# Fitting an antibody to the helices of a wheat protein

An aspartate sits on a helical face of our target, a pectinesterase inhibitor domain-containing protein from wheat (Triticum), with the starting antibody's second heavy-chain loop, CDR-H2, gathered around it. Nearby, other charged side chains mingle with hydrophobic ones.

The target sequence: MAEDLPRLSPQSALKMDQRKTAATTHFLASEGAAEADTWGLAKTAVLIGINLADDAIFDLTHGKILPEPKDKKAEAAMDACVKAYDKVGLAFAEASDELRARRYPAAKEEMASVAPLLQRCDGGLVKVGLPSPLPRYSADCLQTTIIGIAITNLVK

The starting antibody Fv: VH: EVQLLESGGGLVRPGGSLRLSCAASEFSVETSIMVWVRQAPGKGLEWVSAIRRAGSITYYADSVKSRFTISRDNSKNTLYLQMNSLRAEDTAVYYCARRLSKDVFSGFLWGRGTLVTVSS VL: QSVLTQPPSVSAAPGQKVAVSCSGSSSNIRSSYFSWYQQLPGTAPKLLIYDSNKRASGIPDRFSGSKSGTSATLGITGLQTGDEADYYCGTYDLSKGFLVFGGGTRLTVL

The two are predicted to dock like this:
Amino acid sequence: MAEDLPRLSPQSALKMDQRKTAATTHFLASEGAAEADTWGLAKTAVLIGINLADDAIFDLTHGKILPEPKDKKAEAAMDACVKAYDKVGLAFAEASDELRARRYPAAKEEMASVAPLLQRCDGGLVKVGLPSPLPRYSADCLQTTIIGIAITNLVK
Amino acid sequence: EVQLLESGGGLVRPGGSLRLSCAASEFSVETSIMVWVRQAPGKGLEWVSAIRRAGSITYYADSVKSRFTISRDNSKNTLYLQMNSLRAEDTAVYYCARRLSKDVFSGFLWGRGTLVTVSS
Amino acid sequence: QSVLTQPPSVSAAPGQKVAVSCSGSSSNIRSSYFSWYQQLPGTAPKLLIYDSNKRASGIPDRFSGSKSGTSATLGITGLQTGDEADYYCGTYDLSKGFLVFGGGTRLTVL
Repeated sequence: MAEDLPRLSPQSALKMDQRKTAATTHFLASEGAAEADTWGLAKTAVLIGINLADDAIFDLTHGKILPEPKDKKAEAAMDACVKAYDKVGLAFAEASDELRARRYPAAKEEMASVAPLLQRCDGGLVKVGLPSPLPRYSADCLQTTIIGIAITNLVK
Repeated sequence: EVQLLESGGGLVRPGGSLRLSCAASEFSVETSIMVWVRQAPGKGLEWVSAIRRAGSITYYADSVKSRFTISRDNSKNTLYLQMNSLRAEDTAVYYCARRLSKDVFSGFLWGRGTLVTVSS
Repeated sequence: QSVLTQPPSVSAAPGQKVAVSCSGSSSNIRSSYFSWYQQLPGTAPKLLIYDSNKRASGIPDRFSGSKSGTSATLGITGLQTGDEADYYCGTYDLSKGFLVFGGGTRLTVL
């Protein structure tokens, strides 16, 4: 049996762990979140996930948040992370499309596929001696899936 | 069936402006990676601009930077390219394209194109 | 800087096979995936191959793609006169956020 989240209002589910991630802060600050219906909040969560993934790719490729790779193995691991975050963005995009089609189990399945992608990126960097390039982004993407799945479970 | 339909091309004088539209069907522009690509007469394909899925990040070729703006209207499911300060070398067929979804990193599907002619 | 190099032309007889090469420079390729497009005269580009070796919907299996390092190859077997077109390779550079195209290869079927 899958663990059930507590039966919370959508707004209460969003505040469950507001001390821990920028994703929770971004979601609570998003325009109209307090006034959206449950479906609209689920949609907002997946759009936040898309933005987080895009920001991670941009920071990986344009910011100075990681050292220059020292060899081809490190370069390959960093490239794999860029590809992993592209797939994270796709998972949230597919979840948005599934929400639009009212296929809620499929939307949750797409969001649930995010965690393994984050683990592949972080694990691959550890294997080549690099720190996780985006600890904020990994945690925020994971929290966004938890919030998005919880809200989707509340949609009729 | 065509999923992307460009419009708004035409004849314009140097220094003028045009806005191209790309109407999408069968998929959502809000959650898609989309690009503009142009092809001058008798020449190859030249990437012009890209917009990421959520629209917060946009990219431009150096040749059009500061003159062109990519945008979208999610309520109309339409991508735009605002082209200002047009030059003769901007004369081309302009295509919109979207990246395939699911397990795809490199493949794009194209519209039919719209001709922009910049001439005195 | 991001340059994909293709031969300007290739030719072969009907029924033969041909390969079209696409070479990236080592300074610009972070993507390991290539795409191929066919452009018949007067038409929009049509996707043939994505992610280096996967055929787009409706593309016959006589079209194939492969890659080695920063280079890609489009293979066409059983050439037909209708295959006469311009062929472009491309890659979406996730790290730079832009598409890169080769210069195109004109295939002539003699």

Every structure and binding outcome here is computed, not measured. Antibody residues carry a VH or VL label and are numbered sequentially along each chain; unlabelled residues belong to the target. Each mutant is built from, and compared with, the best design so far, called the working design.

## 1. VH Ala54Ser

Does VH Ala54Ser tighten or loosen binding? It tightens it, the prediction says. The CDR-H2 alanine rests against target Ile50 and Asn51. Serine keeps the Asn51 contact and hydrogen bonds to Asp54 through both backbone and side chain. A small hydroxyl is a natural partner for a carboxylate, which probably explains the gain. The change is carried forward.

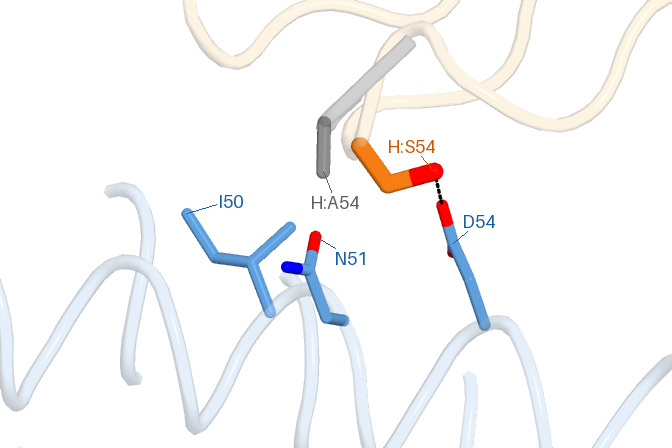
VH Ala54Ser beside Ile50, Asn51 and Asp54, with the old side chain gray, the new one orange and target residues blue. In every panel, a dashed line is a polar contact in that particular model; some don't hold up in repeat predictions, and the text doesn't count them.

## 2. VH Arg52Tyr

Is VH Arg52Tyr a favourable change? No, predicted binding is far worse. Either side chain touches Asp54, but the neighbours rearrange. VH Ser54 loses its side-chain hydrogen bond, while VH Arg53 gives up Leu90 and the Asp86 backbone for Ile50 and a salt bridge with Asp54. A rigid, neutral ring may fit poorly among these acids. Arginine stays.

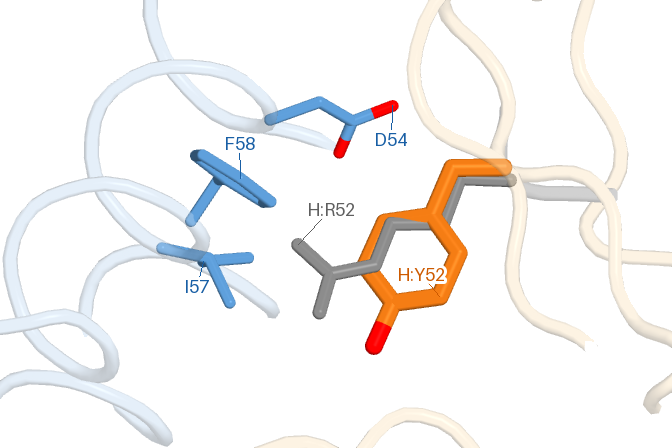
VH Arg52Tyr with target Asp54, Ile57 and Phe58.

## 3. VH Ser54Ala/Lys102Ser

Does VH Ser54Ala/Lys102Ser weaken or strengthen the grip? It weakens the modelled grip. Alanine keeps the backbone hydrogen bond to Asp54 but cannot make the hydroxyl's. In CDR-H3, VH position 102 trades glancing contact with Leu90 and Glu110 for a brush with Glu94. Blaming the missing hydroxyl would fit the first mutant, though either change could contribute. Neither is kept.

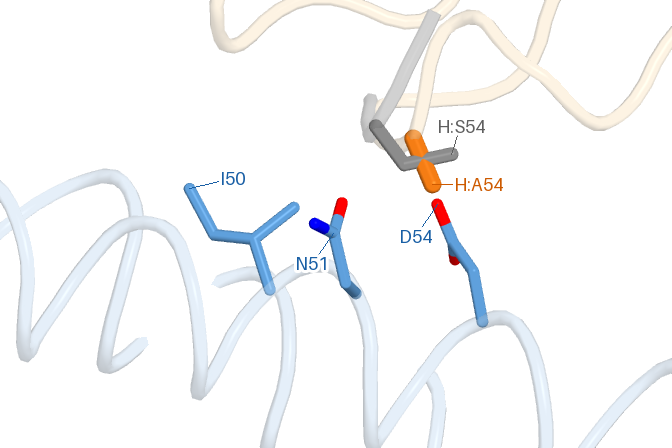
VH Ser54Ala with target Ile50, Asn51 and Asp54.

## 4. VH Ile57Arg

With VH Ile57Arg, is binding tighter or looser? Tighter, by the look of the model. Isoleucine lies against Asp54 and Phe58. Arginine retains the Phe58 contact and forms a salt bridge with Asp55, while VH Arg52 gains one with Asp86. A long, positive side chain plausibly suits an aromatic ring flanked by acids. This becomes the working design.

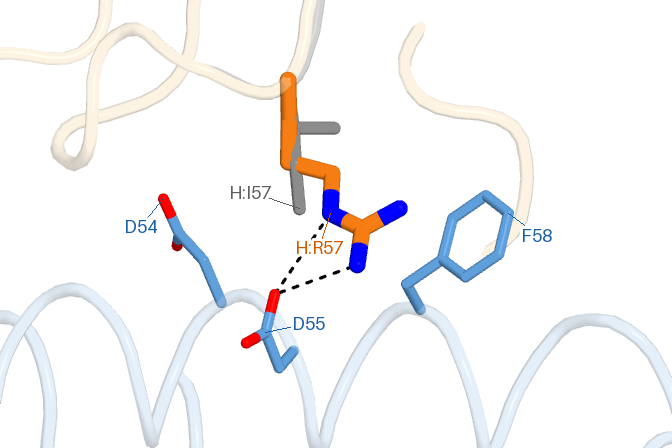
VH Ile57Arg with target Asp54, Asp55 and Phe58.

## 5. VH Ser54Arg/VL Arg30Asn

Does VH Ser54Arg/VL Arg30Asn favour binding? No, it is predicted to be strongly unfavourable. The new arginine reaches toward Leu47, abandoning serine's hydrogen bonds to Asp54. VH Glu30 also loses its salt bridge with Lys43, and VH Arg53 its bond to the Asp86 backbone. VL position 30 only grazes the target in either form. Crowding in CDR-H2 is a possible cause, but the changes cannot be separated, and both are dropped.

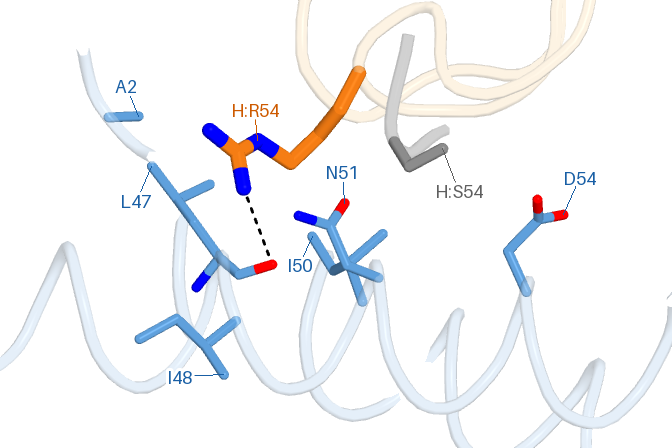
VH Ser54Arg amid target residues including Leu47, Ile50, Asn51 and Asp54.

## 6. VH Arg99Ala/Phe105Tyr

Is the grip weaker or stronger with VH Arg99Ala/Phe105Tyr? Stronger, as computed, even though CDR-H3 sheds contacts. Alanine removes a salt bridge with Asp86, and tyrosine only skims that residue, where phenylalanine lay against Lys83, Asp86 and Lys87. VH Asp103 loses its salt bridge with Lys87 too.

CDR-H2, however, gains: VH Arg52 meets Asp54, VH Ser54 meets Ile50, and VH Ser56 hydrogen bonds to Asn51. Perhaps easing one loop away lets the other settle. Neither change can be credited alone, and both go forward.

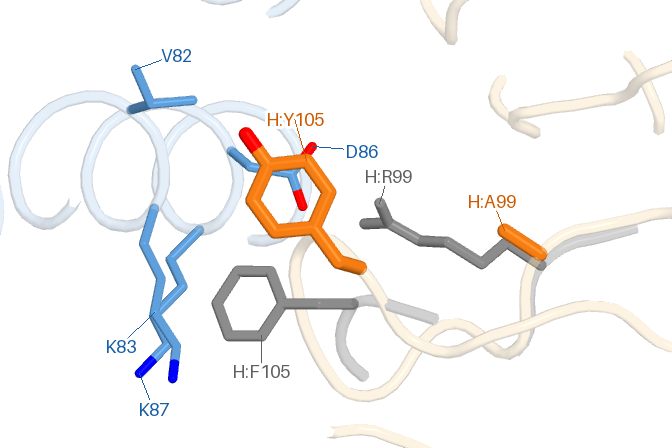
VH Arg99Ala/Phe105Tyr with target Val82, Lys83, Asp86 and Lys87.

## 7. VL Ser31Asn

Does binding tighten or loosen with VL Ser31Asn? It is predicted to loosen. This CDR-L1 serine has no lasting target contact, and asparagine just brushes Lys83. Elsewhere, VH Tyr105 gains a hydrogen bond to Asp86, while VH Arg52 and VH Arg57 lose packing against Asp54 and Asp55, respectively. These mixed shifts offer no clear explanation. Serine stays.

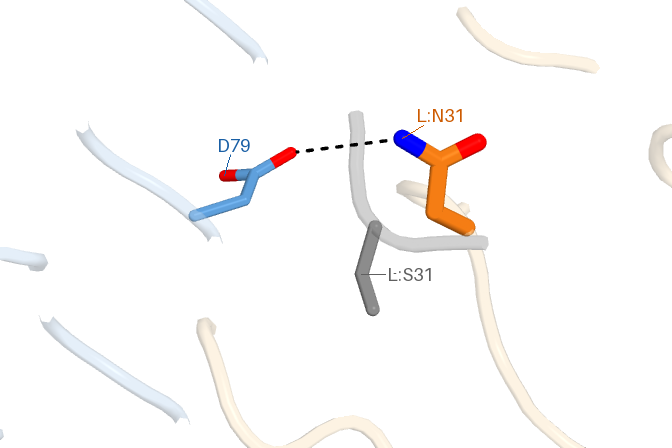
VL Ser31Asn with target Asp79.

## 8. VH Arg57Lys

Is VH Arg57Lys good for binding? No, the predicted loss is large. Lysine preserves the Asp55 salt bridge and the Phe58 contact, but lacks arginine's present contact with Asp54. Positive charge alone is apparently insufficient. Arginine's broad, flat tip may fit better, although so small a contact difference hardly accounts for the penalty. Arginine is retained.

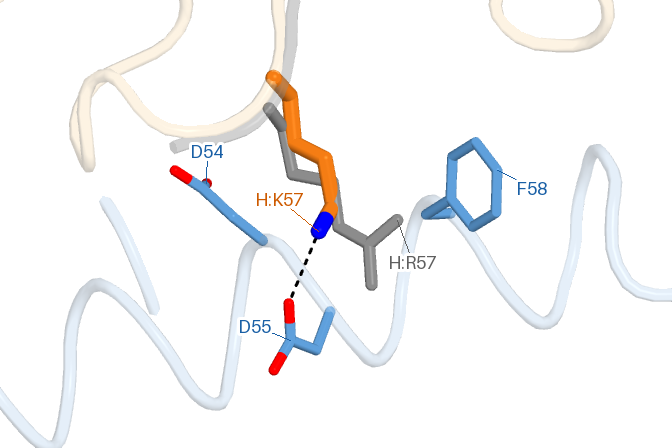
VH Arg57Lys with target Asp54, Asp55 and Phe58.

## 9. VL Tyr33Glu

Does VL Tyr33Glu weaken or strengthen the hold? Neither: the predicted hold is essentially unchanged. The CDR-L1 tyrosine only grazes Lys83. Glutamate could in principle pair with that lysine, but it finds no stable partner, so little seems lost or gained. The working design keeps tyrosine.

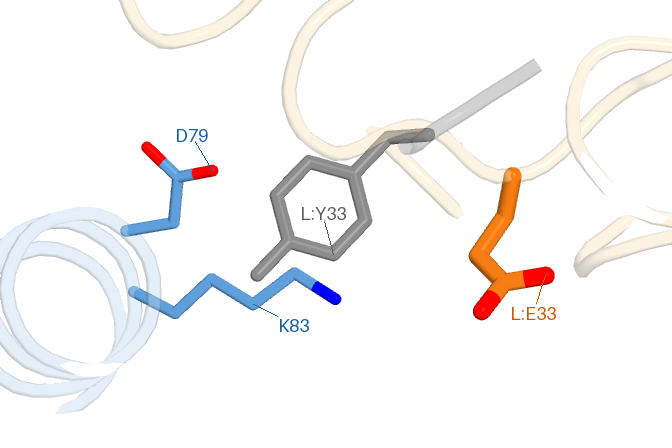
VL Tyr33Glu with target Asp79 and Lys83.

## 10. VL Tyr33Gln

With VL Tyr33Gln, is binding tightened or loosened? Seemingly neither, in the model. The neutral amide gives up tyrosine's faint touch on Lys83, and VL Arg30 stops resting against Glu75. That suggests neither contact carries much weight. The change is not adopted.

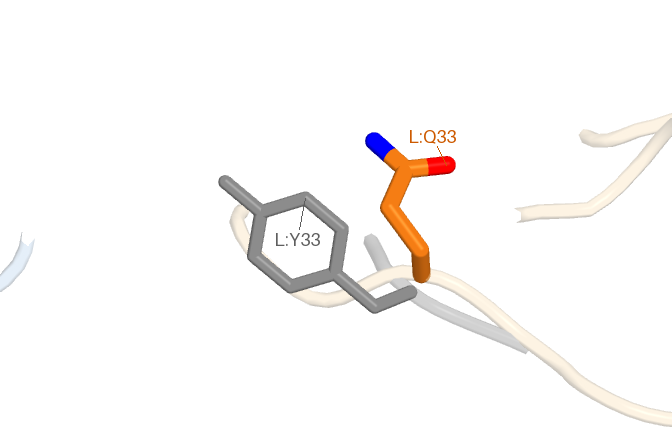
VL Tyr33Gln, with the old binder laid onto the new pose and no target residue close enough to draw.

## 11. VH Tyr59Asn/VL Ser31Thr

Is VH Tyr59Asn/VL Ser31Thr a favourable pair? No, computed binding is much worse. The tyrosine lightly touches Phe58 and His62, whereas neither new residue engages the target. Further off, VH Arg52 loses its salt bridges with Asp54 and Asp86, and VH Thr31 leaves Ile50. The ring may brace CDR-H2, though the VL change could share the blame. Both are discarded.

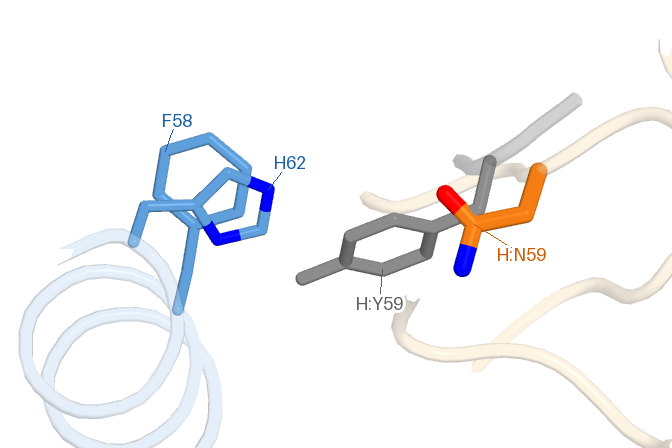
VH Tyr59Asn with target Phe58 and His62.

## 12. VH Tyr59Leu

Does VH Tyr59Leu weaken or strengthen the grip? It greatly weakens the predicted grip. Leucine still brushes His62 but misses Phe58, and VH Arg52 loses its packing against Asp54. With this position changed alone, tyrosine looks more important than its light contacts suggest. Perhaps its ring gives support that neither an amide nor a branched hydrocarbon can supply. Tyrosine stays.

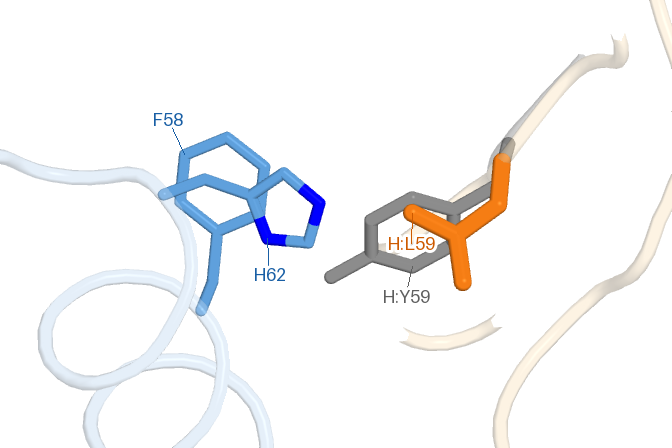
VH Tyr59Leu with target Phe58 and His62.

## 13. VH Ser54Gly/VL Ser31Asn

Is binding tighter or looser with VH Ser54Gly/VL Ser31Asn? Looser, by prediction. Glycine surrenders serine's hold on Asn51 and Asp54 and scarcely reaches Ile50, while VH Thr31 exchanges Ile50 for a hydrogen bond to Asp97. The VL asparagine skims Asp79. Since that change is already unfavourable alone, glycine's share is uncertain. Neither goes forward.

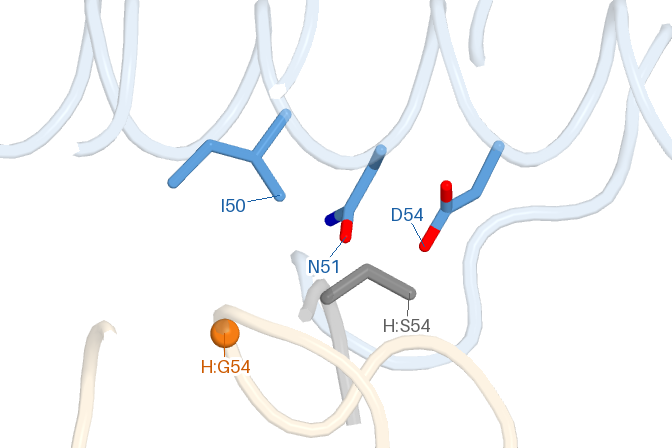
VH Ser54Gly with target Ile50, Asn51 and Asp54.

## 14. VH Arg53Lys

Does VH Arg53Lys help binding? No, it is modelled as far worse. Arginine spans neighbouring helices: its backbone bonds to Asp54, while it pairs with the Asp86 carboxylate, bonds to the Asp86 backbone and lies over Gly89 and Leu90. Lysine keeps the salt bridge and Gly89 and picks up Ile50, but loses Leu90 and those hydrogen bonds. Arginine's forked guanidinium group probably supports a network that an amine cannot, and it stays.

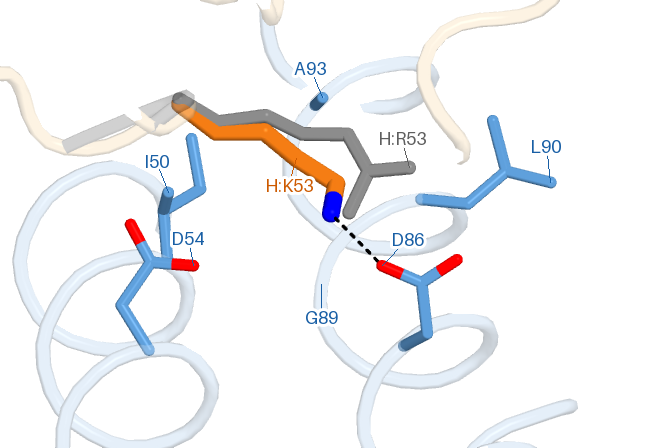
VH Arg53Lys with target Ile50, Asp54, Asp86, Gly89, Leu90 and Ala93.

## 15. VH Arg57Ile

Is the hold weakened or strengthened by VH Arg57Ile? Neither, as far as the prediction shows. The original isoleucine touches Asp54 and Phe58 without the Asp55 salt bridge, and VH Ser56 loses its bond to Asn51. Arginine's earlier advantage may depend on context, since CDR-H3 has changed in between. With isoleucine tolerated and lysine costly, shape now seems to matter more than charge. The working design keeps arginine.

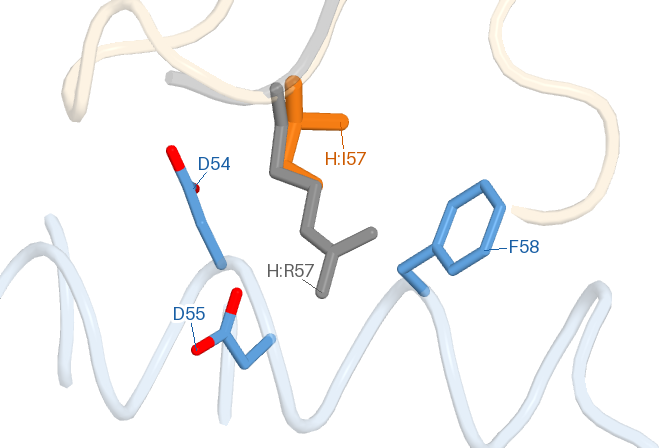
VH Arg57Ile with target Asp54, Asp55 and Phe58.

## 16. VH Ser56Pro

Does VH Ser56Pro tighten or loosen binding? It loosens it sharply in the model. Proline loses serine's hydrogen bond to Asn51, and nearby VH Ser54 loses its backbone bond and packing with Asp54. Proline restricts the backbone, so it likely distorts this turn. New links from VH Thr31 to Asp97 and VH Lys102 to Glu94 do not compensate. Serine is retained.

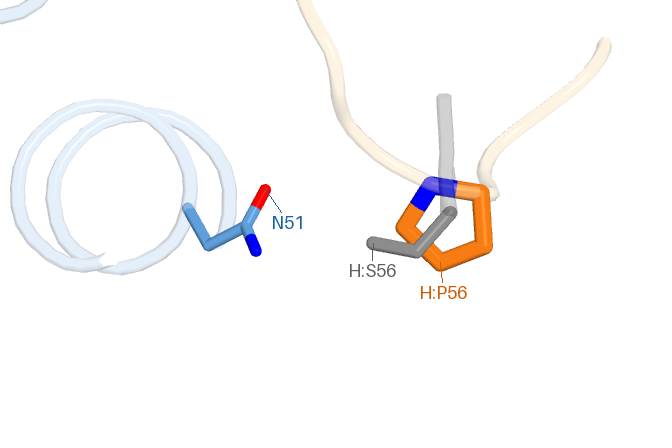
VH Ser56Pro with target Asn51.

## 17. VL Tyr33Lys

Is VL Tyr33Lys a favourable change? It is predicted to be neutral. Lysine makes no lasting contact where tyrosine brushed Lys83, and VH Arg52 loses its packing against Asp54 at no evident cost. Negative, neutral and positive replacements all fare alike here, suggesting a position on the fringe of the interface. Tyrosine remains.

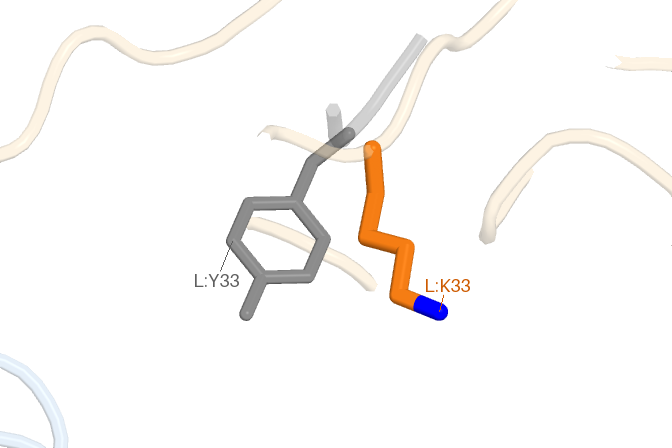
VL Tyr33Lys, with the old binder laid onto the new pose and no target residue near enough to draw.

## What this target wants

The best design overall is the sixth mutant, carrying VH Ala54Ser/Ile57Arg/Arg99Ala/Phe105Tyr. Its predicted binding is far better than the starting antibody's, and its interface is modelled with confidence.

Its sequence: VH: EVQLLESGGGLVRPGGSLRLSCAASEFSVETSIMVWVRQAPGKGLEWVSAIRRSGSRTYYADSVKSRFTISRDNSKNTLYLQMNSLRAEDTAVYYCARALSKDVYSGFLWGRGTLVTVSS VL: QSVLTQPPSVSAAPGQKVAVSCSGSSSNIRSSYFSWYQQLPGTAPKLLIYDSNKRASGIPDRFSGSKSGTSATLGITGLQTGDEADYYCGTYDLSKGFLVFGGGTRLTVL

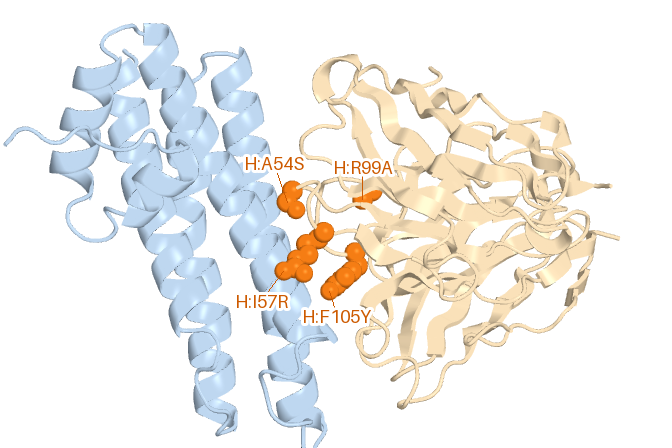
The whole final complex, with the target pale blue, the binder pale orange and side chains that differ from the start as orange spheres.

The predictions favour an interface carried by CDR-H2 and centred on target Asp54 and Asp86. They prefer arginines at VH 52 and 53 to engage those acids, small hydroxyl-bearing serines at VH 54 and 56 to bond with Asp54 and Asn51, and tyrosine at VH 59. At VH 57, against Phe58, either arginine or isoleucine serves in the final setting.

Around this core, VH Glu30 pairs with Lys43 and Arg100, VH Thr31 rests on Ile50 and Ala93, and VL Arg30 pairs with Glu75, though none is tested alone. In CDR-H3, VH Ala99 and VH Tyr105 are favoured together. VL 33 tolerates either charge, while VL 31 does better with serine than asparagine.

The models argue against swapping the CDR-H2 arginines at VH 53 or 57 for lysine, putting tyrosine at VH 52 or proline at VH 56, and probably any departure from serine at VH 54. They also warn against removing the ring at VH 59, however lightly it touches the target.